Substitutions in a minibinder against a ribonucleotide reductase stimulatory protein

The target was the ribonucleotide reductase stimulatory protein from Brochothrix.

Target sequence: MLIVYMTLTGQTRRFVEKLPFECYELSTAFPTKQMTADFVVVAPTYDFEMTGIIDDFIDYQDNRRYFKGVAGSGNRNFAELYVFTARDLAKKYDVPIIAEFEFNGTEKDVDKFIKGVESIGNTSFTQ

Starting binder sequence: NRMSREELRELLQRGLNAGEENYPDTMDEIDKMDESEEEKEEMKEDIDIEHEIIRAQIEALNQ

The two are predicted to dock like this:
């Protein structure tokens, strides 16, 4: 399982660096690539202007078939804003939200994410 | 598609208002966490940065 993530301020990078998975950072500096393995997205909580590169990646060539889940980073301080980007992506692409976390994530948040990824990996690779 | 511009602007404004109301309690909750002082300071900085990013997003939507 690959972890595809975007970060604006480094918060999401600090979370994914704690994970035992191969990670791929999205940026506007490089074109998207065709995936050949299942992936999940870790999305920070920003509007479409800032996070649309995630949609571009998922929609690139055959990538949509490998997109299996999303996790959201945000903060409950902002109430209804909490992880709205991940919620939008989950709804748009009909994938589960496997984890939500605040800040750069606690060890419990990391454990939940790993278990969420393992749950996806126990299903068929071809859904 | 994702959320419309008007829905997003309204959500961002409600989130910003809530963030301003919740701020003292959020800072107190961070101080009570079983985390290092360095980690607590990073969490507080993250909240401040998120406030500024929300304001910038609202500003961009109003132009």
């Amino acid at each position: 399982m690959l972890i595809v993530y975007m970060t604006l301020t480094g918060q999401t990078r600090r979370f994914v660096e704690k994970l035992p998975f191969e990670c791929y950072e999205l940026s506007t500096a490089f074109p998207t690539k065709q995936m050949t393995a299942d992936f999940v997205v870790v999305a920070p909580t920003y509007d479409f202007e800032m996070t649309g590169i995630i949609d571009d990646f998922i929609d690139y060539q055959d990538n949509r078939r490998y997109f299996k889940g999303v996790a959201g980073s945000g903060n409950r301080n902002f109430a209804e804003l909490y992880v709205f980007t991940a919620r939008d992506l989950a709804k748009k692409y009909d994938v589960p939200i496997i984890a939500e976390f605040e800040f750069n994530g606690t060890e419990k948040d990391v454990d939940k994410f790993i278990k969420g990824v393992e749950s996806i990996g126990n299903t068929s690779f071809t859904q | 598609n994702r959320m419309s511009r008007e829905e997003l602007r309204e959500l961002l404004q409600r989130g910003l208002n809530a963030g301003e109301e919740n701020y003292p309690d959020t800072m107190d909750e961070i101080d009570k966490m079983d985390e290092s002082e360095e980690e607590k300071e990073e969490m507080k900085e993250d909240i401040d940065i998120e406030h500024e990013i929300i304001r910038a997003q609202i500003e961009a939507l109003n132009q």

Every structure and every effect on binding described here was computed, and none was measured in an experiment.

The first design made the substitutions E50M+I53L in the binder's second helix. Glu50 had hydrogen-bonded to target Tyr46 and rested against target Phe78, while Ile53 had touched target Leu8, Tyr46 and Met50. The pair scored below the starting binder, which remained the current lead. No reliable model of the complex emerged. Methionine's inability to replace the glutamate's hydrogen bond was a possible cause, but either substitution could have been responsible.

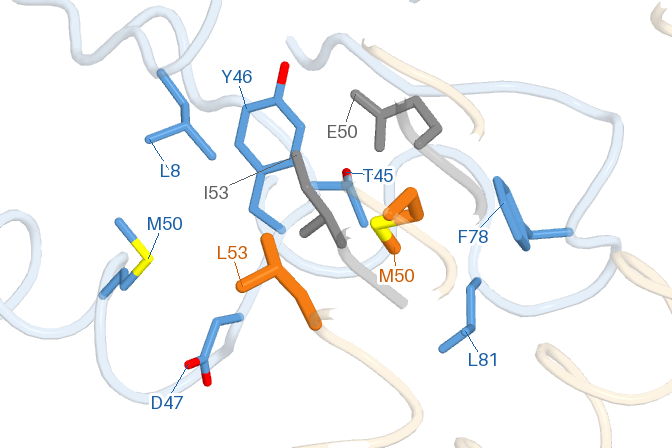
E50M+I53L near target Leu8, Tyr46, Met50 and Phe78, with old side chains in gray, new ones in orange and target residues in blue. These views use one predicted model apiece and draw its polar contacts as dashes; the discussion ignores those that don't recur across predictions.

The next design, D46V+I53L, paired the same leucine with a substitution at binder Asp46, which had lain against target Gln11. It scored above the starting binder and became the current lead. Val46 kept the Gln11 contact and also reached target Phe103, while Leu53 packed only against Tyr46. A nonpolar side chain plausibly suited the Phe103 ring better than a carboxylate did. Neither substitution was tested alone, but the result pointed to E50M as the likelier problem in the previous design.

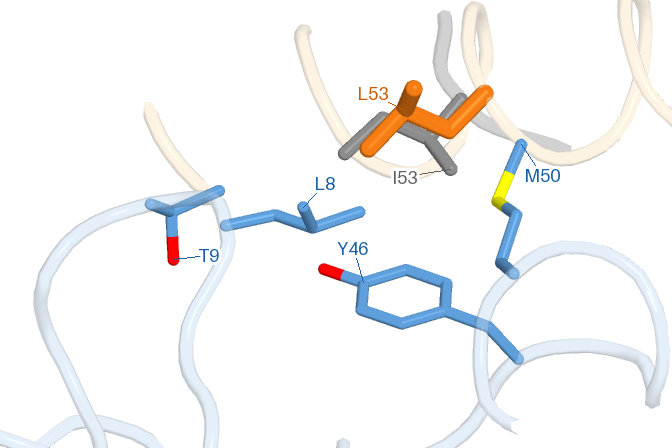
I53L beside target Leu8, Thr9, Tyr46 and Met50.

L11K+T26D introduced charges into the binder's first helix. Leu11 had sat against target Glu80, Leu81 and Phe84, and Thr26 had touched and hydrogen-bonded to target Asn77. This design was far inferior by the score and was dropped. Its placement on the target was too uncertain to read contacts from. Putting lysine against a largely nonpolar patch may have been costly, though its effect could not be separated from that of the aspartate.

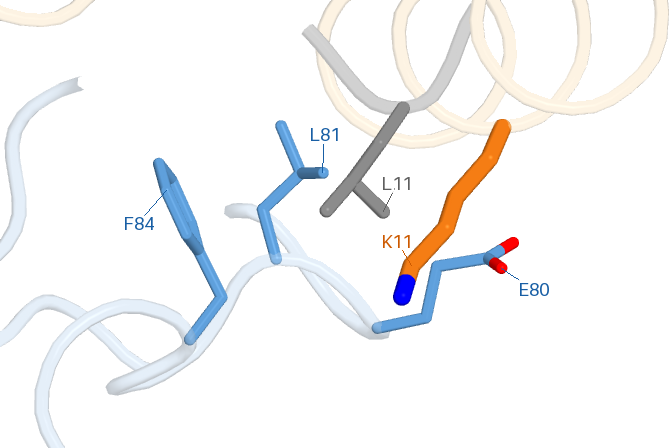
L11K with target Glu80, Leu81 and Phe84.

G19A added a methyl group to the first helix, where Gly19 had only grazed target Asn77 and Phe78. The substitution was expected to hurt binding severely. Ala19 packed against both residues and formed a backbone-to-backbone hydrogen bond with Asn77, but Asn77 lost its hydrogen bond to binder Thr26 and its contact with binder Ile47. Glycine probably left room for this target loop to settle against both helices. New contacts at a substituted position can come at the expense of others nearby.

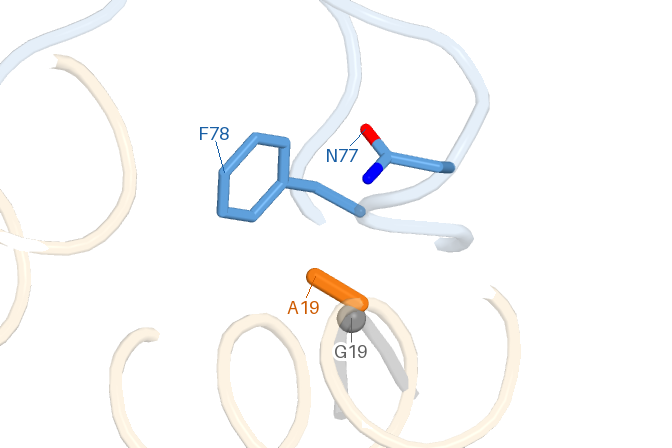
G19A next to target Asn77 and Phe78.

R2Y altered the binder's N-terminal loop. Arg2 had formed a salt bridge with target Asp55, hydrogen-bonded to Thr51 and leaned on Phe48, Asp88 and Leu89. The design scored about level with the current lead and was not adopted. Tyr2 merely brushed target Lys92, and the binder shifted so that its Leu8 and Leu12 met target Phe48. That new packing may have offset the lost contacts, which included the hydrogen bond from binder Glu50 to target Tyr46.

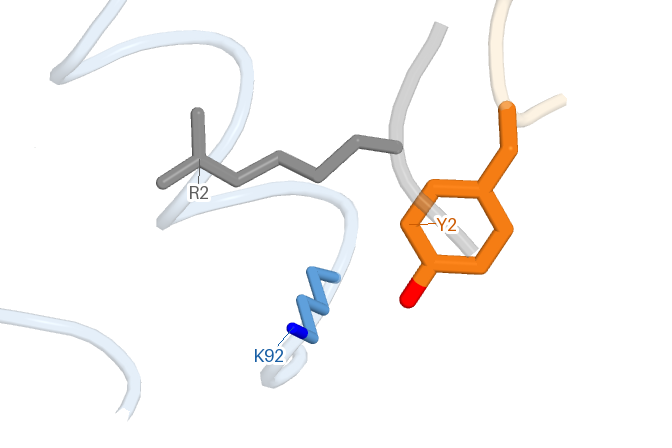
R2Y near target Lys92, with the old binder laid onto the new pose.

N1S replaced the binder's first residue, an asparagine in faint contact with target Lys92. It was superior by the score and became the current lead. Ser1 made the same faint contact, so the modelled contacts did not explain the gain.

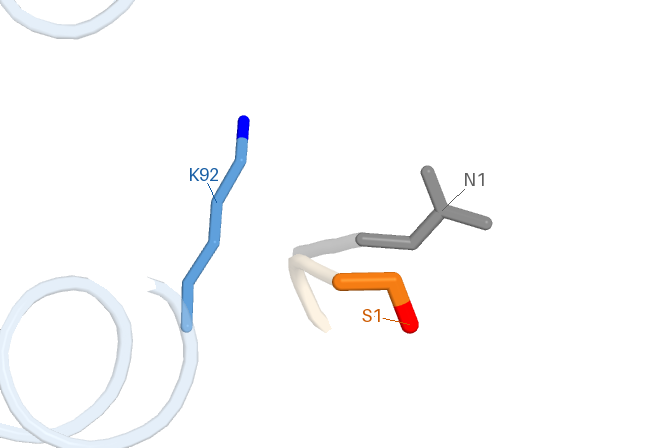
N1S beside target Lys92.

In L12R, a first-helix leucine that had packed against target Leu81 became arginine. The result scored below the current lead. Arg12 formed a salt bridge with target Asp47 in place of the Leu81 contact, and binder Arg2 let go of target Thr51, Asp88 and Leu89. The new charge pair apparently did not repay the lost nonpolar packing and the accompanying rearrangement.

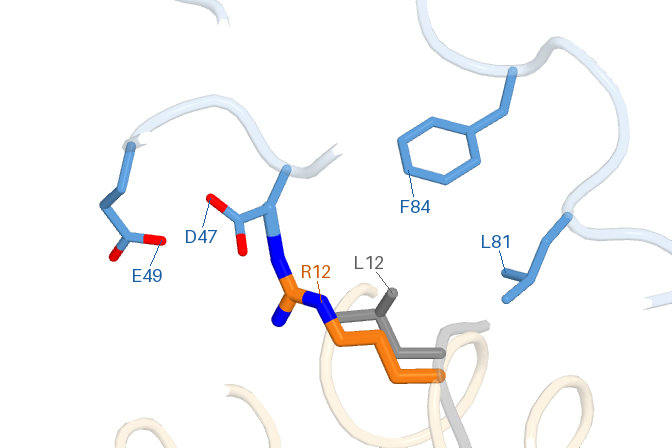
L12R among target Asp47, Glu49, Leu81 and Phe84.

E52K reversed the charge of a second-helix residue that had no consistent contact with the target. It was expected neither to help nor to hurt appreciably, and Glu52 was retained. Lys52 found no lasting partner either, which probably explained why the charge mattered so little.

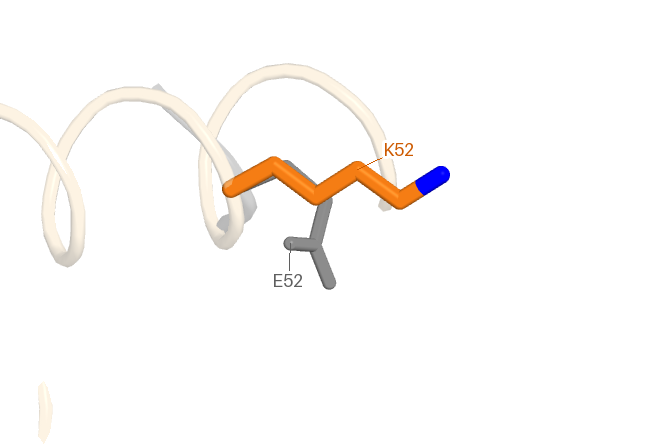
E52K, with no target residue close enough to be drawn.

V46I enlarged the binder valine lying against target Gln11 and Phe103. The score was essentially unchanged, so the valine stayed. Ile46 touched the same residues, suggesting that the site accepted either branched side chain and had little use for the extra carbon.

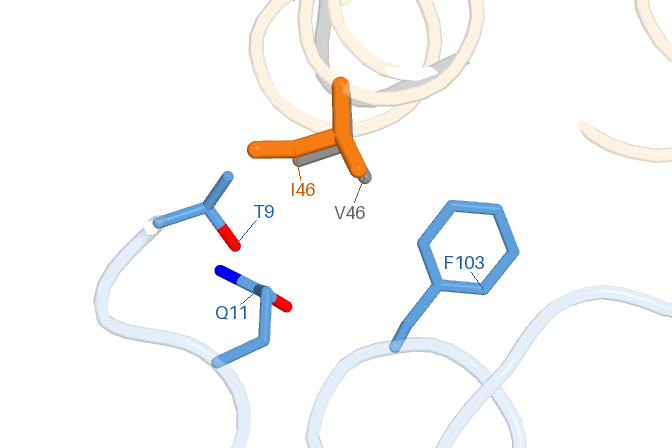
V46I with target Thr9, Gln11 and Phe103.

S1E+T26Q changed binder Ser1, at the fringe of target Lys92, and binder Thr26, the hydrogen-bond partner of target Asn77. This design scored far below the current lead. Glu1 packed against Lys92, and Gln26 hydrogen-bonded to both target Asn75 and Asn77. Elsewhere, binder Glu39 lost its hydrogen bond to target Asn104, and binder Met3 left target Phe84. The longer glutamine may have nudged the helices out of position, but the contacts gave no clear account of so large a drop.

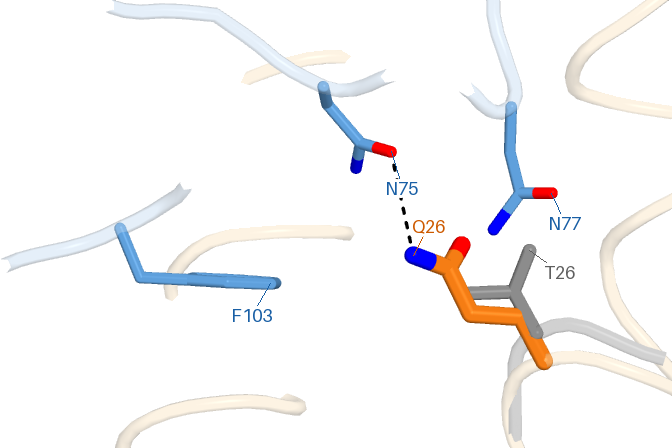
T26Q near target Asn75, Asn77 and Phe103.

R14K+M43F made a substitution in each helix. Binder Arg14 had formed a salt bridge with target Glu80, and binder Met43 had rested on target Phe103. Together they were expected to help binding, and both entered the current lead. Lys14 hardly reached Glu80, while Phe43 kept the Phe103 contact. In the binder's N-terminal loop, Arg2 gained a salt bridge and Met3 a backbone hydrogen bond, both with target Asp88. Packing between aromatic rings was a reasonable explanation, although neither substitution could be credited alone.

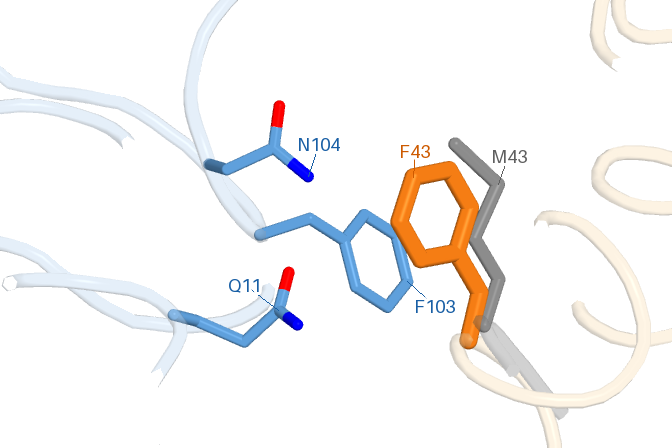
M43F beside target Gln11, Phe103 and Asn104.

R2K+Q57W came next. Binder Arg2 now bridged target Asp55 and Asp88, among other contacts, while Gln57 in the second helix hydrogen-bonded to the backbone of target Asp47 and touched Met50. The pair was far inferior to the current lead by the score. Lys2 held no stable contact. Trp57 lay against target Tyr46, Asp47 and Phe84 and hydrogen-bonded to Asp47, but binder Glu50 lost its bond to Tyr46. The release of the loop, the bulk of tryptophan or both could have caused the decline.

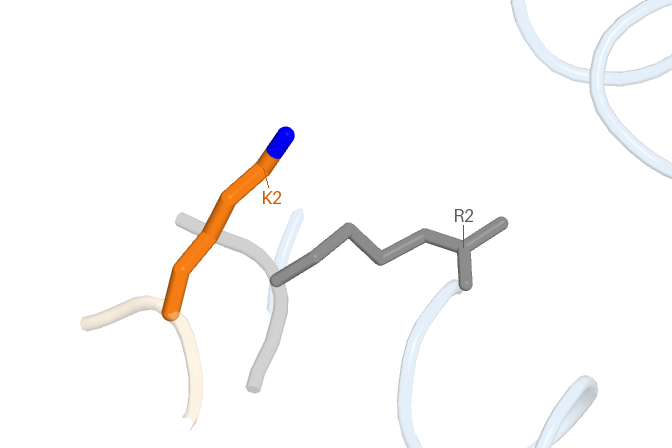
R2K, with the old binder laid onto the new pose and no target residue near enough to be drawn.

A18G+H51M involved binder Ala18, which had skimmed target Asn77, Phe78 and Ala79, and binder His51, which had packed against Phe78. The design scored below the current lead. Met51 still met Phe78, and Gly18 stayed in light contact with Asn77 and Ala79. These small differences explained little, though glycine's tendency to destabilize a helix may have contributed.

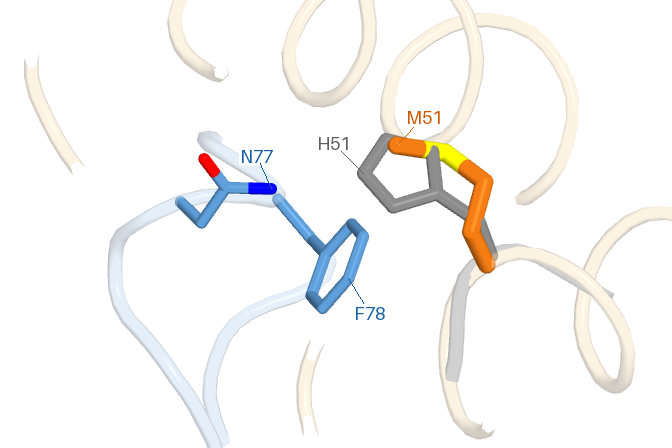
H51M with target Asn77 and Phe78.

Y23T+Q57F replaced binder Tyr23, in slight contact with target Asn77, and the glutamine that had engaged target Asp47 and Met50. The combination was expected to hurt binding greatly. Thr23 hydrogen-bonded to Asn77, Phe57 packed against target Phe48 instead of the glutamine's partners, and binder Arg2 lost contacts with target Phe48, Thr51 and Asp88. Both designs with an aromatic residue at binder position 57 had thus fallen sharply, suggesting that glutamine fitted better, although each carried a second substitution.

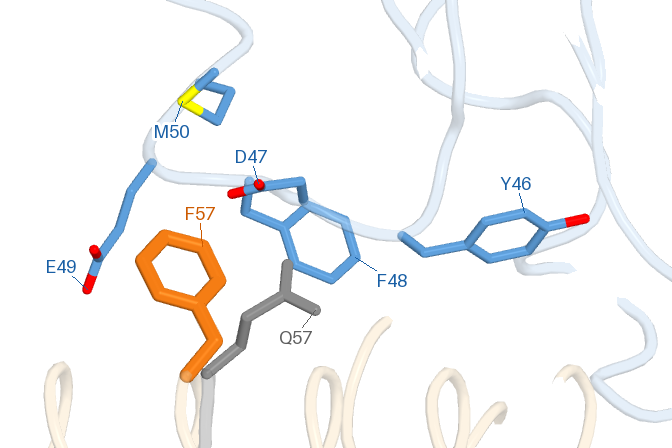
Q57F among target Tyr46, Asp47, Phe48, Glu49 and Met50.

R2D put a negative charge where binder Arg2 had paired with target Asp55 and Asp88. It was inferior by the score. Asp2 only brushed target Lys91, and binder Met3 lost its backbone bond to Asp88, although binder Ser1 gained a hydrogen bond there. Since neutral tyrosine had earlier given up the arginine's contacts at little cost, repulsion from the acidic patch seemed a likelier reason than lost contacts alone.

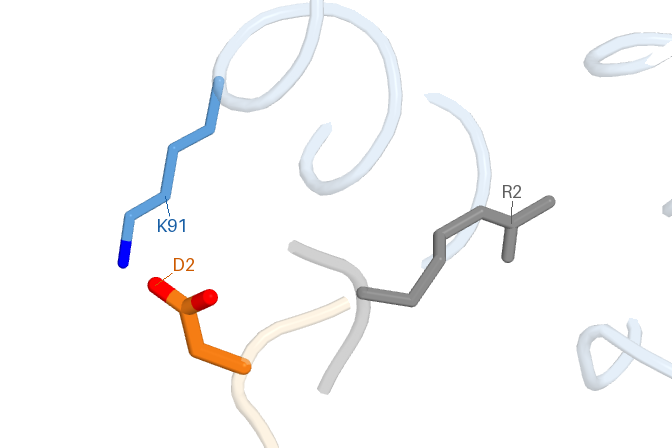
R2D near target Lys91, with the old binder laid onto the new pose.

K14R+G19A changed binder Lys14, which scarcely reached target Glu80, and binder Gly19, which lay lightly against target Asn77 and Phe78. The design scored far below the current lead. Binder Arg14 regained its salt bridge with Glu80 and Ala19 again pressed against Asn77 and Phe78, while binder Arg2 lost its salt bridge to target Asp88 and its packing against Leu89 and Lys92. Alanine was the likelier cause, since it had produced a large drop by itself.

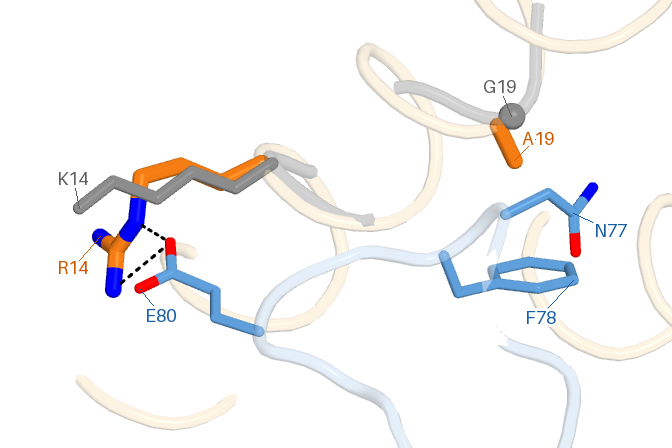
K14R+G19A with target Asn77, Phe78 and Glu80.

H51R exchanged the binder histidine resting on target Phe78 for arginine. It scored on a par with the current lead and was not carried forward. Arg51 also packed against Phe78, so this contact did not appear to require histidine.

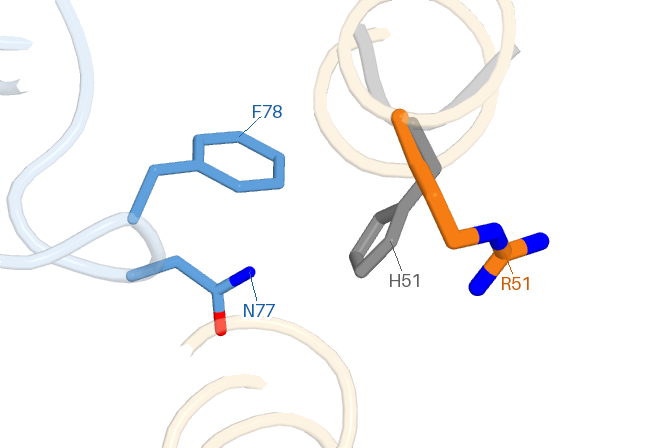
H51R beside target Asn77 and Phe78.

The best design overall carried N1S+R14K+M43F+D46V+I53L. It scored far above the starting binder, and its interface was predicted with confidence.

Final binder sequence: SRMSREELRELLQKGLNAGEENYPDTMDEIDKMDESEEEKEEFKEVIDIEHELIRAQIEALNQ

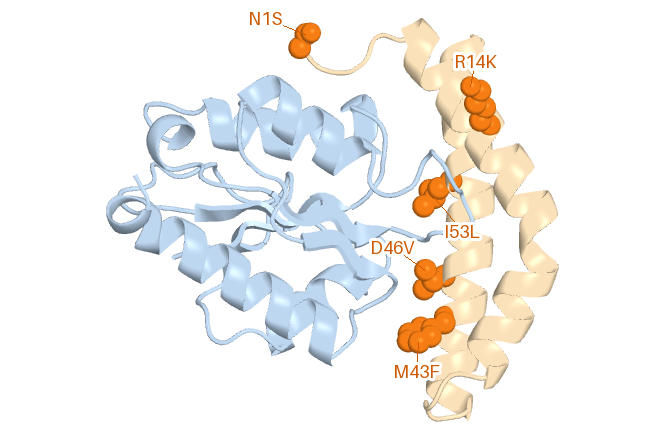
The whole final complex, with the target in pale blue, the binder in pale orange and the side chains that differ from the start as orange spheres.

The predictions favored a binder that covered the target's nonpolar patches with nonpolar side chains. Binder Ile30, Met33, Phe43, Val46 and Ile47 gathered around target Phe103, with isoleucine serving about equally well at position 46. Binder Leu8, Leu11, Leu12 and Ile54 covered the patch formed by target Leu81 and Phe84. Binder Leu53 met target Tyr46, and either histidine or arginine at position 51 could lie against target Phe78.

Around that packing, the favored design kept specific polar partners: binder Asn22 and Thr26 for target Asn77, binder Glu50 for target Tyr46, binder Gln57 for the backbone of target Asp47, and binder Glu39 and Glu42 for target Arg14. Binder Arg2 complemented target Asp55 and Asp88, although tyrosine was tolerated, and serine was preferred to asparagine at position 1 for no evident reason.

The clearest advice from the predictions was to keep glycine at binder position 19 and to avoid arginine at 12 and aspartate at 2. With less certainty, because they were tested only in pairs, they also argued against lysine at 11, glycine at 18, aspartate or glutamine at 26, methionine at 50 and an aromatic residue at 57. An added hydrogen bond or salt bridge often failed to improve predicted binding when contacts elsewhere were lost.